# Nanobody variants against a Streptomyces M50 family metallopeptidase

The target is an M50 family metallopeptidase from Streptomyces, possibly a single domain of it.

Target sequence: MSDLRRAAEHEAAHAICAHVLGVRVRAVEVRSNGSGRTYYSREAWGAPRQMAPTTAAGDLWEREFSILPYIDEACSDLRDFERNHGLGALWQAERTARQILTRHRADVLRLADRLEREHFVRFT

Starting nanobody, numbered sequentially rather than by an antibody scheme: EVQLVESGGGLVQPGRSLTLSCAASGFTFSNSLMGWYRQAPGKQRELVAAILGRATMYADSVKGRFTISRDNAKNSIYLQMNSLRPEDTALYYCAALPPKMDPLYWGQGTQVTVSS

Backbone model:
Amino acid sequence: MSDLRRAAEHEAAHAICAHVLGVRVRAVEVRSNGSGRTYYSREAWGAPRQMAPTTAAGDLWEREFSILPYIDEACSDLRDFERNHGLGALWQAERTARQILTRHRADVLRLADRLEREHFVRFT
Amino acid sequence: EVQLVESGGGLVQPGRSLTLSCAASGFTFSNSLMGWYRQAPGKQRELVAAILGRATMYADSVKGRFTISRDNAKNSIYLQMNSLRPEDTALYYCAALPPKMDPLYWGQGTQVTVSS
């Protein structure tokens, strides 16, 4: 499986989790080198209860939901999570994200399919 | 009771190496998020490295020089610190987030001093 597909699923998990929690996602981007980013509306940064599960969702998807081989790498989700929420809140955030990703697995895979094709998806 | 006991700190010259150890007890080790934080005088405590399962994360300032590892048989994590610099001088803390527990637990810290 490609670095592009792994990034697409990772970012799709962020985006779907945000959407379900009522955080507006403006766009999602992935690149063939395995990098990607989810762009949220400005009000996301005043919604830590919604953003903590959203931030945790990417690594959680790769670890527990993806059929792709899990790779051992330094991941910015943990750094971002520590910076914005503190690692002490990680399990609670993951508990919420897991419920969402379980119910919305097909949505994540559908968005990942689209991201793999288009590399950039805008939501308006 | 959760206990974290750090060891291995000391005074070393720039460019040298140290290995820190943290022995953990009182919780299910293999499912825990474990990590190393450090605090230099007058600065805020910062995350240096963390490990959860096979995933590792490093602060940018230590990436490529420091390695976190885990030994589940010994309920321990380690921090291999290579190419030490004076700015690595700090009190280093072991931290744990045991399964189903919300706040981080902290050890007492071990001092690392890098000086000529």
């Amino acid at each position: 499986m490609s670095d592009l597909r792994r990034a697409a699923e990772h970012e799709a998990a962020h985006a779907i989790c945000a959407h379900v929690l009522g955080v507006r996602v403006r766009a999602v981007e992935v690149r063939s080198n395995g990098s990607g980013r989810t762009y949220y509306s400005r009000e996301a940064w005043g919604a830590p209860r919604q953003m903590a599960p959203t931030t945790a969702a990417g690594d959680l998807w790769e670890r527990e939901f993806s059929i792709l081989p899990y790779i051992d790498e330094a991941c910015s989700d943990l750094r971002d999570f520590e910076r914005n929420h503190g690692l002490g809140a990680l399990w609670q955030a993951e508990r919420t994200a897991r419920q969402i990703l379980t119910r919305h697995r097909a949505d994540v895979l559908r968005l990942a399919d689209r991201l793999e094709r288009e590399h950039f998806v805008r939501f308006t | 009771e959760v206990q974290l006991v750090e060891s291995g700190g000391g005074l070393v010259q720039p460019g040298r190496s140290l290995t820190l150890s943290c022995a953990a007890s009182g919780f299910t080790f293999s499912n825990s998020l474990m990590g190393w934080y450090r605090q230099a005088p007058g600065k805020q405590r910062e995350l240096v490295a963390a490990i959860l399962g096979r995933a590792t994360m490093y602060a940018d300032s230590v990436k490529g020089r420091f390695t976190i590892s885990r030994d589940n048989a010994k309920n321990s994590i380690y921090l291999q610190m290579n190419s030490l610099r004076p700015e690595d001088t700090a009190l280093y803390y072991c931290a744990a987030l045991p399964p189903k527990m919300d706040p981080l637990y902290w050890g007492q810290g071990t001092q690392v001093t890098v000086s000529s």

Every structure and binding outcome described here is a computed prediction, not a measurement.

## S32H and M57G

Suppose someone swaps in S32H and M57G. Is that an upgrade for binding? No, it is a large predicted downgrade.

In the starting binder, Met57 in CDR2 rests against target Leu78 and Arg79, while Ser32 in CDR1 has no consistent contact. The variant cannot be placed reliably on the target. Losing the methionine's hydrophobic surface is a plausible cause, but the changes are not tested separately. The starting design remains the template, the best design so far, on which the next variant is built.

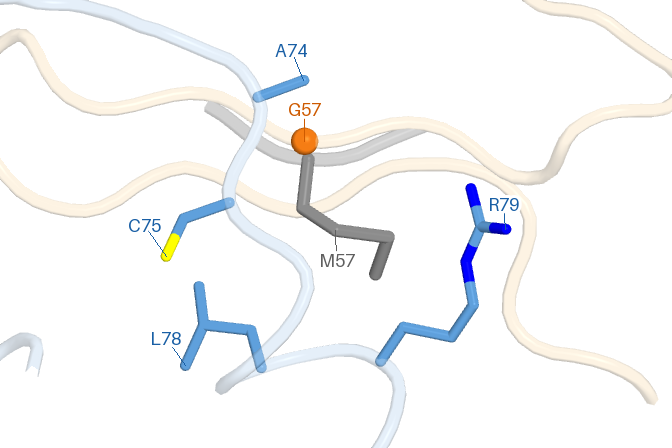
M57G near target Leu78 and Arg79, with the variant laid onto the template's pose, the old side chain in gray, the new in orange and target residues in blue. Here and below, any dashes link polar atoms that lie close in one sampled model; the text goes by what most predictions agree on, which may be fewer bonds.

## L104Q

Tighter or looser binding after L104Q? Looser, by prediction.

The binder's Leu104, in CDR3, only grazes target Gly88, and glutamine sits more firmly against it. Closer contact need not be better contact: a polar amide may pay a price for shedding water beside the target's hydrophobic Leu87. The template keeps leucine.

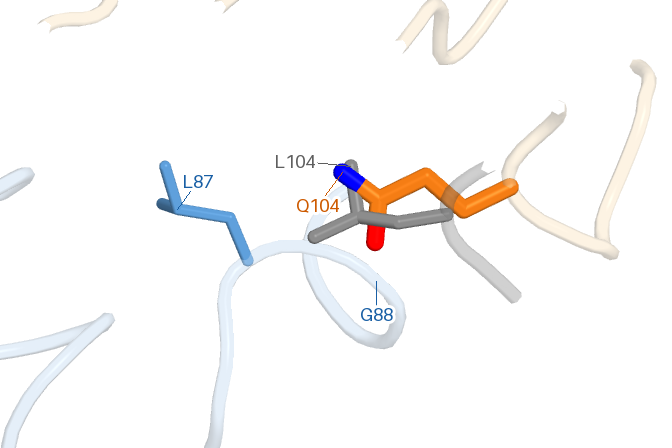
L104Q beside target Leu87 and Gly88.

## L97F

If L97F is made, does binding suffer? Yes, predicted binding suffers badly.

Leu97 in CDR3 lies against target Gly88 and Trp91, and its backbone hydrogen-bonds to Trp91. Phenylalanine meets target Leu87 and Gly88 instead. Binder Pro99 gains contact with Trp91, but binder Leu33 loses its contact with that residue and Pro98 its backbone hydrogen bond. The phenyl ring seems too bulky to preserve the arrangement around the tryptophan.

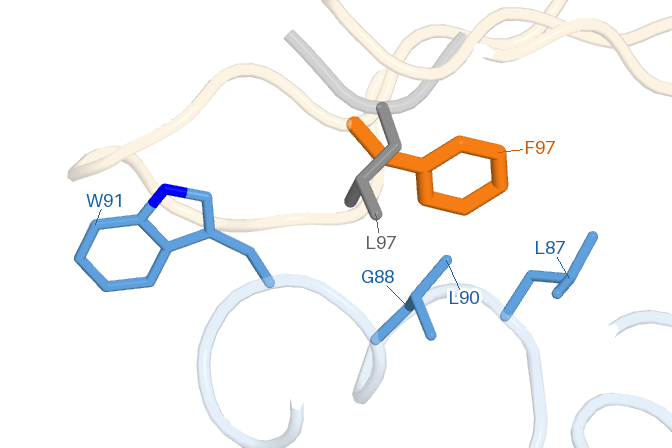
L97F among target Leu87, Gly88, Leu90 and Trp91.

## L97Y and D102T

Does combining L97Y with D102T reduce binding? Yes, it sharply reduces modelled binding.

In the template's CDR3, Leu97 engages target Gly88 and Trp91, whereas Asp102 merely brushes target Gly88, Gln92 and Arg95. The variant adds a large ring and removes a negative charge near an arginine. Either could hurt, and no dependable pose emerges to show new contacts. Neither change is kept.

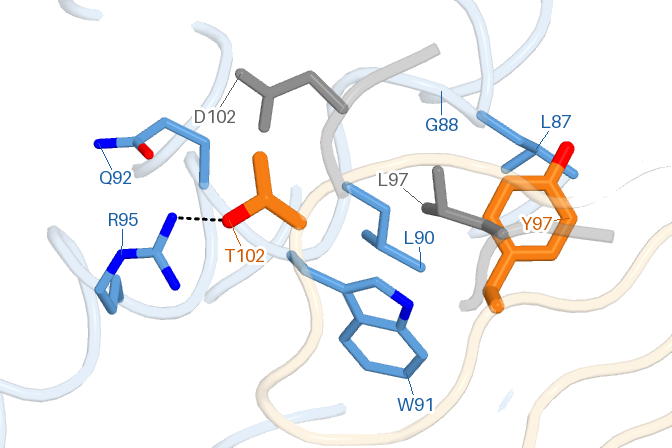
L97Y and D102T with target Gly88, Trp91, Gln92 and Arg95.

## A55G

What happens to binding in the A55G variant? It is predicted to go up.

Ala55 in CDR2 skims target Tyr70 and Asp72, and glycine makes equally faint contact with target Glu73 and Cys75. These contacts do not explain the gain, though glycine's backbone freedom may let the loop settle more comfortably. This variant becomes the template.

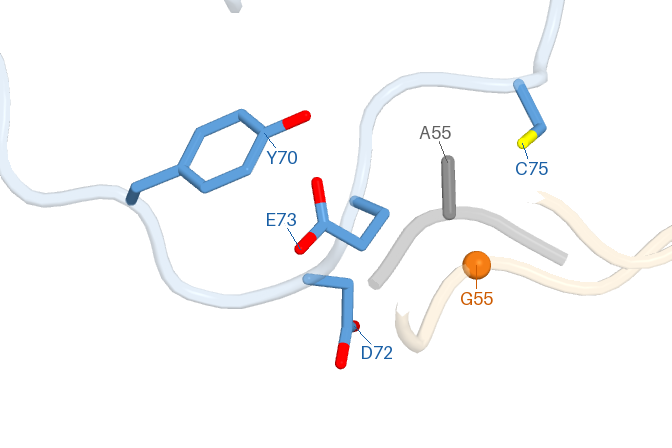
A55G near target Tyr70, Asp72, Glu73 and Cys75.

## L97Q

Suppose someone swaps in L97Q. Is that an upgrade? No, the prediction is a steep downgrade.

The binder's Gln97 still lies against target Trp91 and hydrogen-bonds to its backbone, but lacks leucine's contact with target Gly88. Binder Leu52 and Pro98 lose their hold on Trp91, and framework Tyr37 no longer rests on target Glu82. The new polar bond apparently cannot replace the fit of a nonpolar side chain.

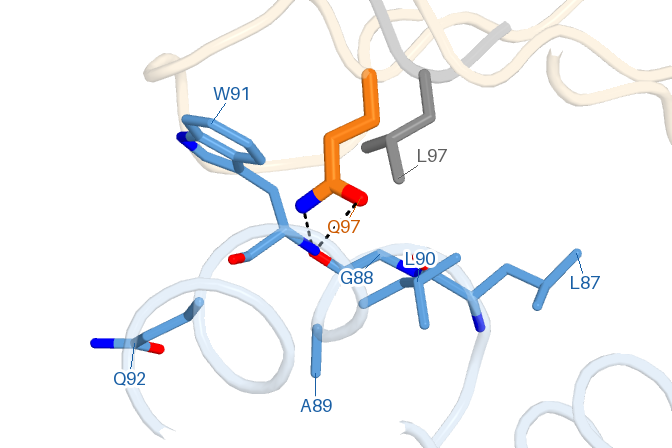
L97Q alongside the target stretch from Leu87 to Gln92.

## T56S and A59M

Tighter or looser binding after T56S and A59M? Tighter, according to the prediction.

Both changes are in CDR2. Thr56 lightly touches target Cys75, and the smaller serine brushes target Asp72 as well. Binder position 59 has no lasting contact as either alanine or methionine. The contacts offer no clear explanation, and neither change can take the credit alone. Both join A55G in the template.

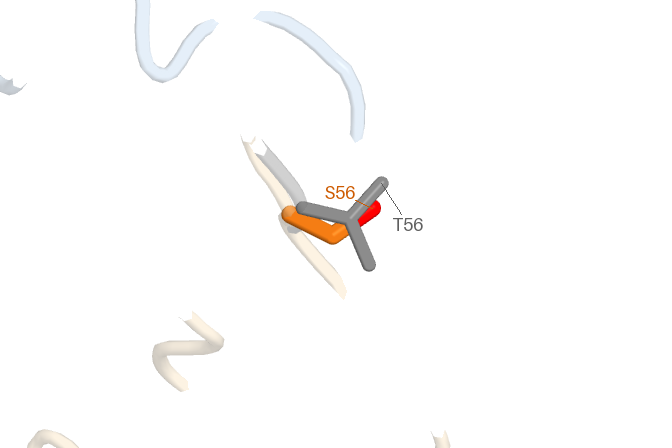
T56S, with no target residue close enough to be drawn.

## L97Y

If L97Y is made alone, does binding suffer? Yes, it is expected to suffer severely.

Where the binder's Leu97 fits against target Gly88 and Trp91, tyrosine leaves the complex without a trustworthy pose. As with phenylalanine, ring size is a likely problem. The result also shows that L97Y does not need D102T to cause a large predicted loss.

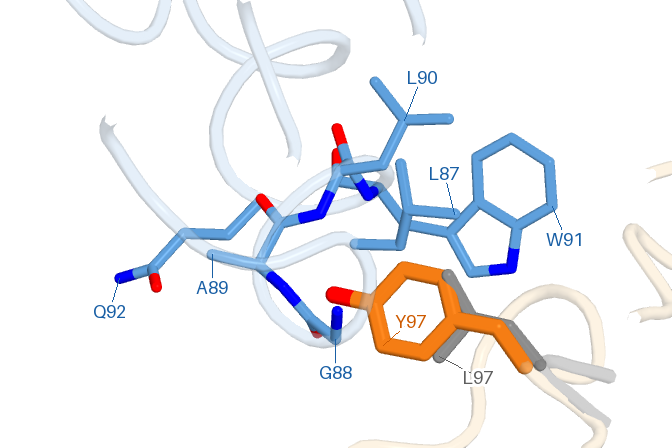
L97Y near target Gly88 and Trp91, with the variant laid onto the template's pose.

## L97D

Does L97D reduce binding? Yes, computed binding falls a long way.

The variant's placement is too uncertain for its contacts to be read. Aspartate puts a short, charged side chain where leucine covers target Gly88 and Trp91, and burying a carboxylate against that largely nonpolar surface is probably costly. The template keeps Leu97.

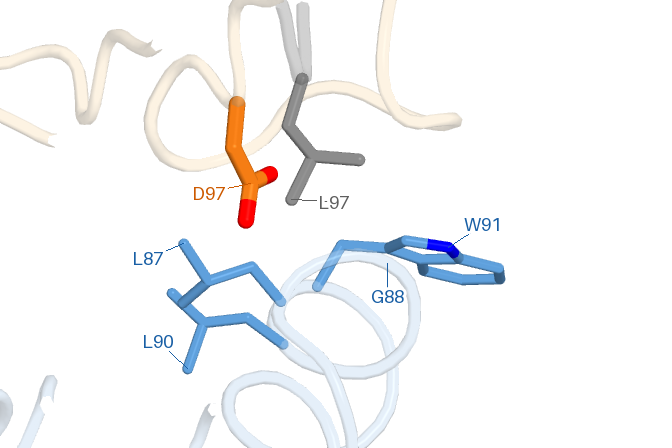
L97D with target Leu87, Gly88, Leu90 and Trp91.

## L52V

What happens to binding in the L52V variant? It is predicted to go down.

Leu52 in CDR2 spans target Arg63 and Trp91. Valine keeps Arg63 but trades Trp91 for target Leu78, and the binder adopts a different pose. The shorter side chain may be unable to reach the arginine and the tryptophan together, and it is not carried forward.

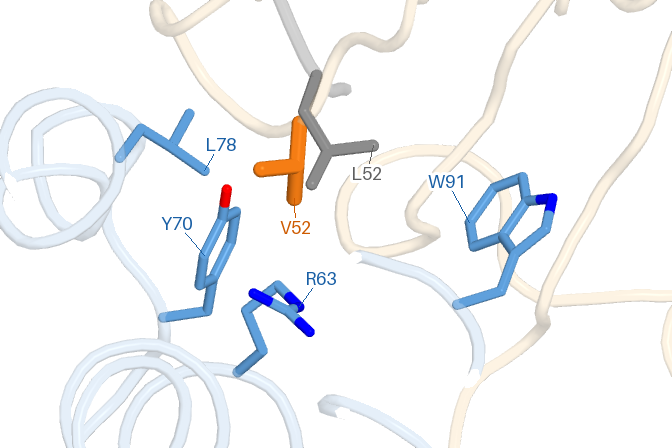
L52V among target Arg63, Tyr70, Leu78 and Trp91.

## L52W

Suppose someone swaps in L52W. Is that an upgrade? No, it is a modelled downgrade.

Like leucine, the binder's Trp52 contacts target Arg63 and Trp91, so the differences lie elsewhere. Binder Leu33 trades target Trp91 for Leu78, and binder Leu97 loses both its contact with target Gly88 and its backbone hydrogen bond to Trp91. The large ring seems to keep its own partners at its neighbours' expense.

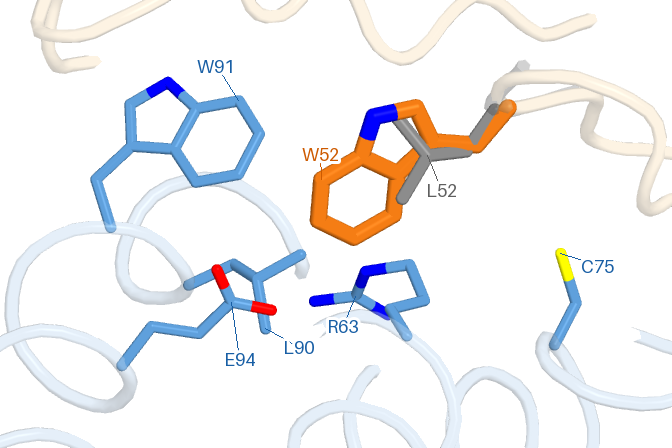
L52W near target Arg63, Cys75, Trp91 and Glu94.

## L33V

Tighter or looser binding after L33V? The prediction is looser.

Leu33 in CDR1 reaches both Leu87 and Trp91 on the target, and valine retains only Trp91. Binder Leu97 picks up target Leu90, but binder Leu52 and Met57 part from target Trp91 and Leu78, respectively. Leucine's extra length probably helps hold this hydrophobic cluster together.

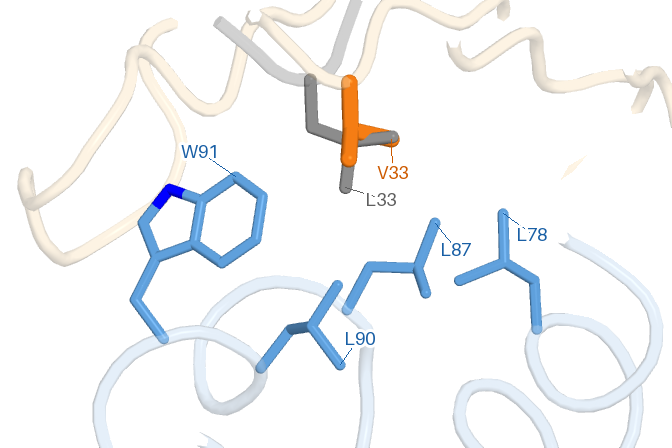
L33V facing target Leu78, Leu87, Leu90 and Trp91.

## P103T

If P103T is made, does binding suffer? No, predicted binding actually improves.

Proline and threonine at this CDR3 position both make only glancing contact with target Gly88, so direct contacts do not account for the result. Removing proline's backbone constraint might help the loop lie along the target helix. The template now carries P103T along with A55G, T56S and A59M.

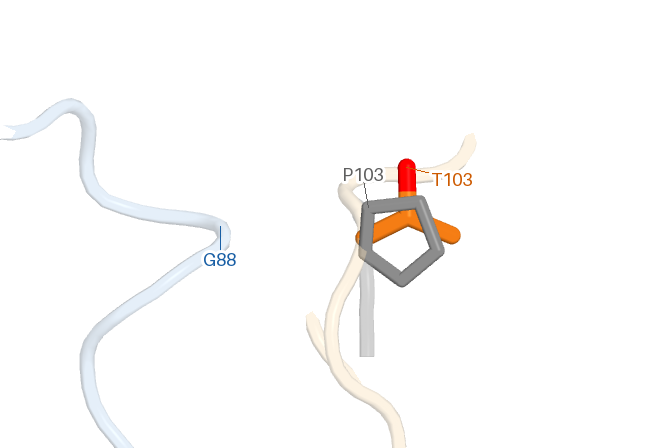
P103T next to target Gly88.

## L97Q and M101S

Does pairing L97Q with M101S reduce binding? Yes, the computed reduction is large.

In CDR3, Gln97 stays against target Gly88 and Trp91, but a hydrogen bond to the Gly88 backbone replaces the one from leucine's backbone to Trp91. Binder Leu33 also loses Trp91. Binder Ser101, like the methionine before it, only skims Gly88 and Trp91. L97Q does similar harm alone on an earlier template, so it is the likelier cause. Neither change is kept.

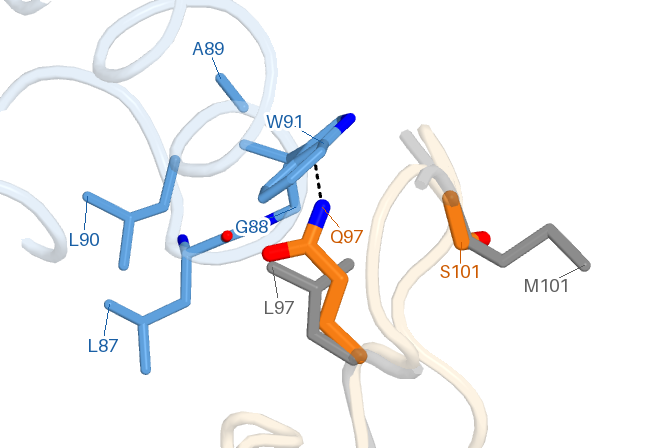
L97Q and M101S along the target stretch from Leu87 to Trp91.

## A50L

What happens to binding in the A50L variant? It is expected to drop.

Ala50 in CDR2 scarcely reaches target Leu78, while leucine presses against both Leu78 and Leu87. However, framework Leu47 loses its own contact with target Leu87, and binder Leu97 loses its backbone hydrogen bond to target Trp91. The added bulk may act as a wedge, even though its chemistry matches the surface. Alanine stays.

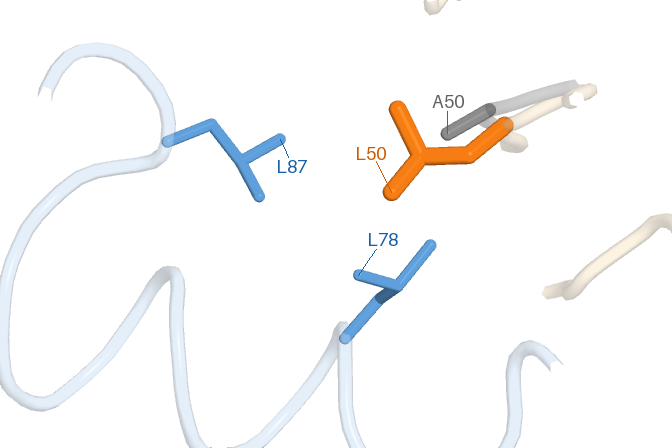
A50L with target Leu78 and Leu87.

## L97P and M101S

Suppose someone swaps in L97P and M101S. Is that an upgrade? No, it is a major predicted downgrade.

Binder Pro97 gives up leucine's grip on target Trp91 and only grazes target Leu87 and Gly88, while binder position 101 remains marginal. Binder Lys100 gains contact with Trp91, but binder Leu33 and Leu52 lose it, and Leu52 also leaves target Arg63. The binder's Lys63 comes close to the target's Arg79, a like charge. Proline plausibly distorts CDR3, although this pair does not isolate its effect.

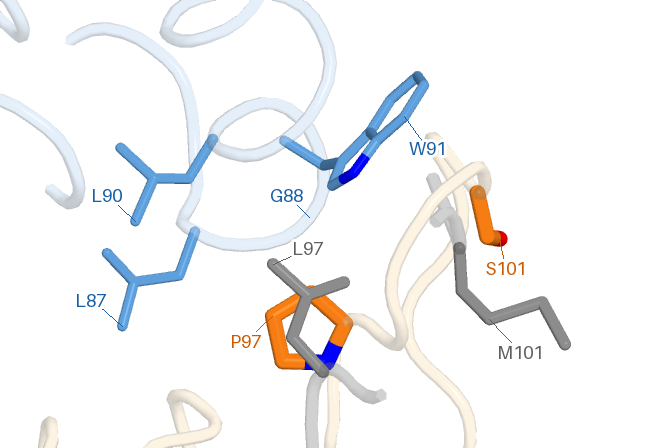
L97P and M101S near target Leu87, Gly88, Leu90 and Trp91.

## L33S

Tighter or looser binding after L33S? Far looser, by prediction.

The binder's Leu33 bridges target Leu87 and Trp91, and with serine no convincing arrangement of the complex emerges. Serine is both small and polar, which may be why it fares worse than valine, a shorter side chain that is still hydrophobic.

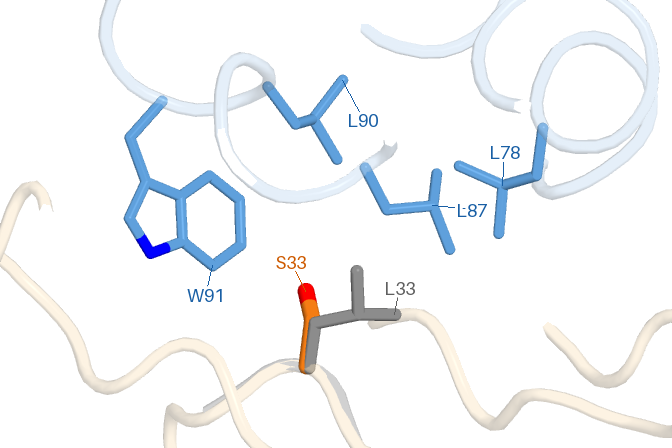
L33S near target Leu87 and Trp91, with the variant laid onto the template's pose.

## L97Y on the template carrying P103T

If L97Y is made with Thr103 now in the same loop, does binding suffer? Yes, modelled binding again suffers heavily.

This time the contacts can be read. Binder Tyr97 leans on target Trp91 but lacks leucine's backbone hydrogen bond and its contact with target Gly88. Binder Leu33 gains target Leu90, while binder Leu52 loses Trp91. The altered loop still appears unable to accommodate an aromatic ring here.

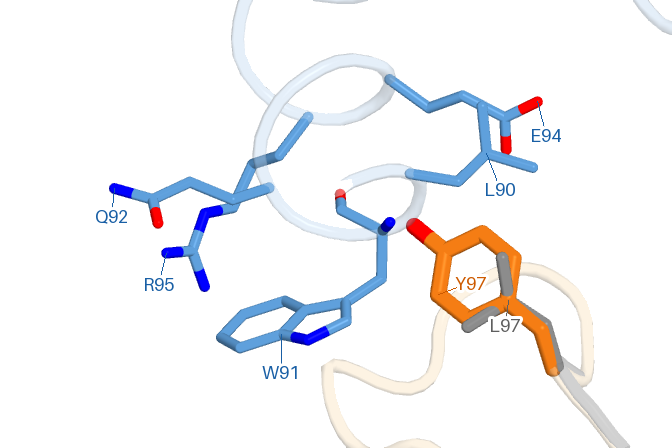
L97Y near target Leu90, Trp91, Gln92 and Arg95, with the template binder laid onto the variant's pose.

## L97V

Does L97V reduce binding? No, predicted binding holds about steady.

Binder Val97 preserves leucine's contacts with target Gly88 and Trp91, including the backbone hydrogen bond. Binder Thr103 also gains a backbone-to-backbone hydrogen bond with Gly88, without a clear net benefit. A compact, branched, nonpolar side chain seems to be enough here. The template keeps leucine.

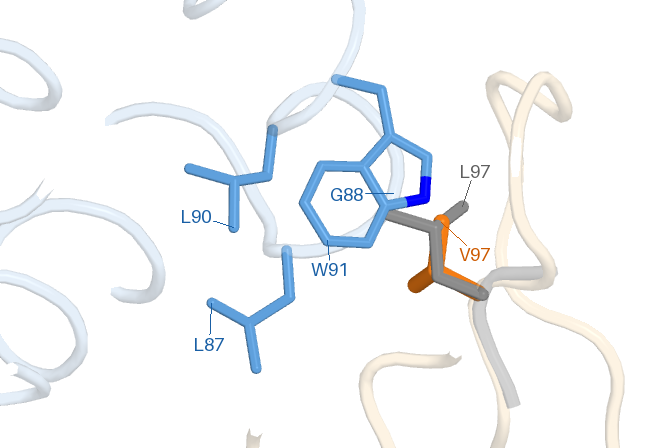
L97V among target Leu87, Gly88, Leu90 and Trp91.

## The design with A55G, T56S, A59M and P103T

The best design overall carries these four changes and is predicted to bind far better than the start.

Final sequence: EVQLVESGGGLVQPGRSLTLSCAASGFTFSNSLMGWYRQAPGKQRELVAAILGRGSMYMDSVKGRFTISRDNAKNSIYLQMNSLRPEDTALYYCAALPPKMDTLYWGQGTQVTVSS

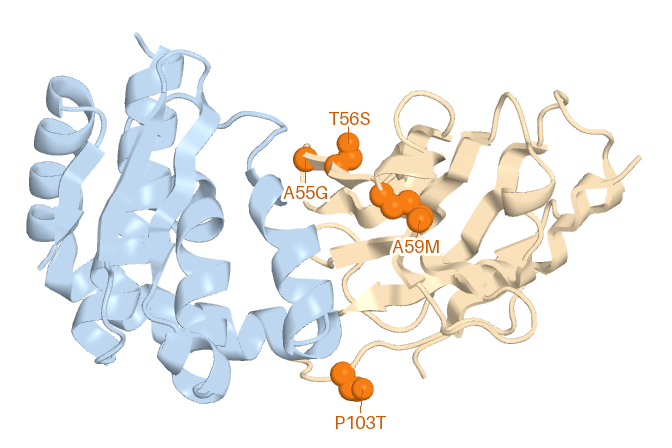
The whole final complex, with the target in pale blue, the binder in pale orange and the side chains that differ from the start as orange spheres.

## What this target wants from a binder

The predictions favor a closely fitted aliphatic surface around the target's helical Leu87, Gly88 and Trp91, supplied chiefly by binder positions 33, 52 and 97. Leucine is preferred to valine or serine at 33, and to valine or tryptophan at 52. Position 97 accepts leucine or valine, and the favored fit has backbone hydrogen bonds from both that residue and binder Pro98 to target Trp91.

Other contacts in the final model surround this core, though their individual worth is mostly untested. Binder Met57 covers target Leu78 and Arg79, and that arginine also takes a hydrogen bond from the backbone of binder Tyr58 and a salt bridge from binder Asp60. Framework Tyr37 and Leu47 meet target Glu82. In CDR3, Asp102 forms a salt bridge with target Arg95, and Leu104, preferred to glutamine, rests on target Leu87 and Gly88.

The predictions argue against aromatic, polar or charged side chains at binder position 97, and probably proline too. They also disfavor shortening Leu33, resizing Leu52 and enlarging Ala50 to leucine, since a new contact often comes at the cost of existing ones. They favor leaving the hydrophobic core intact and adjusting loop positions that hardly touch the target: glycine at 55, serine at 56 together with methionine at 59, and threonine at 103.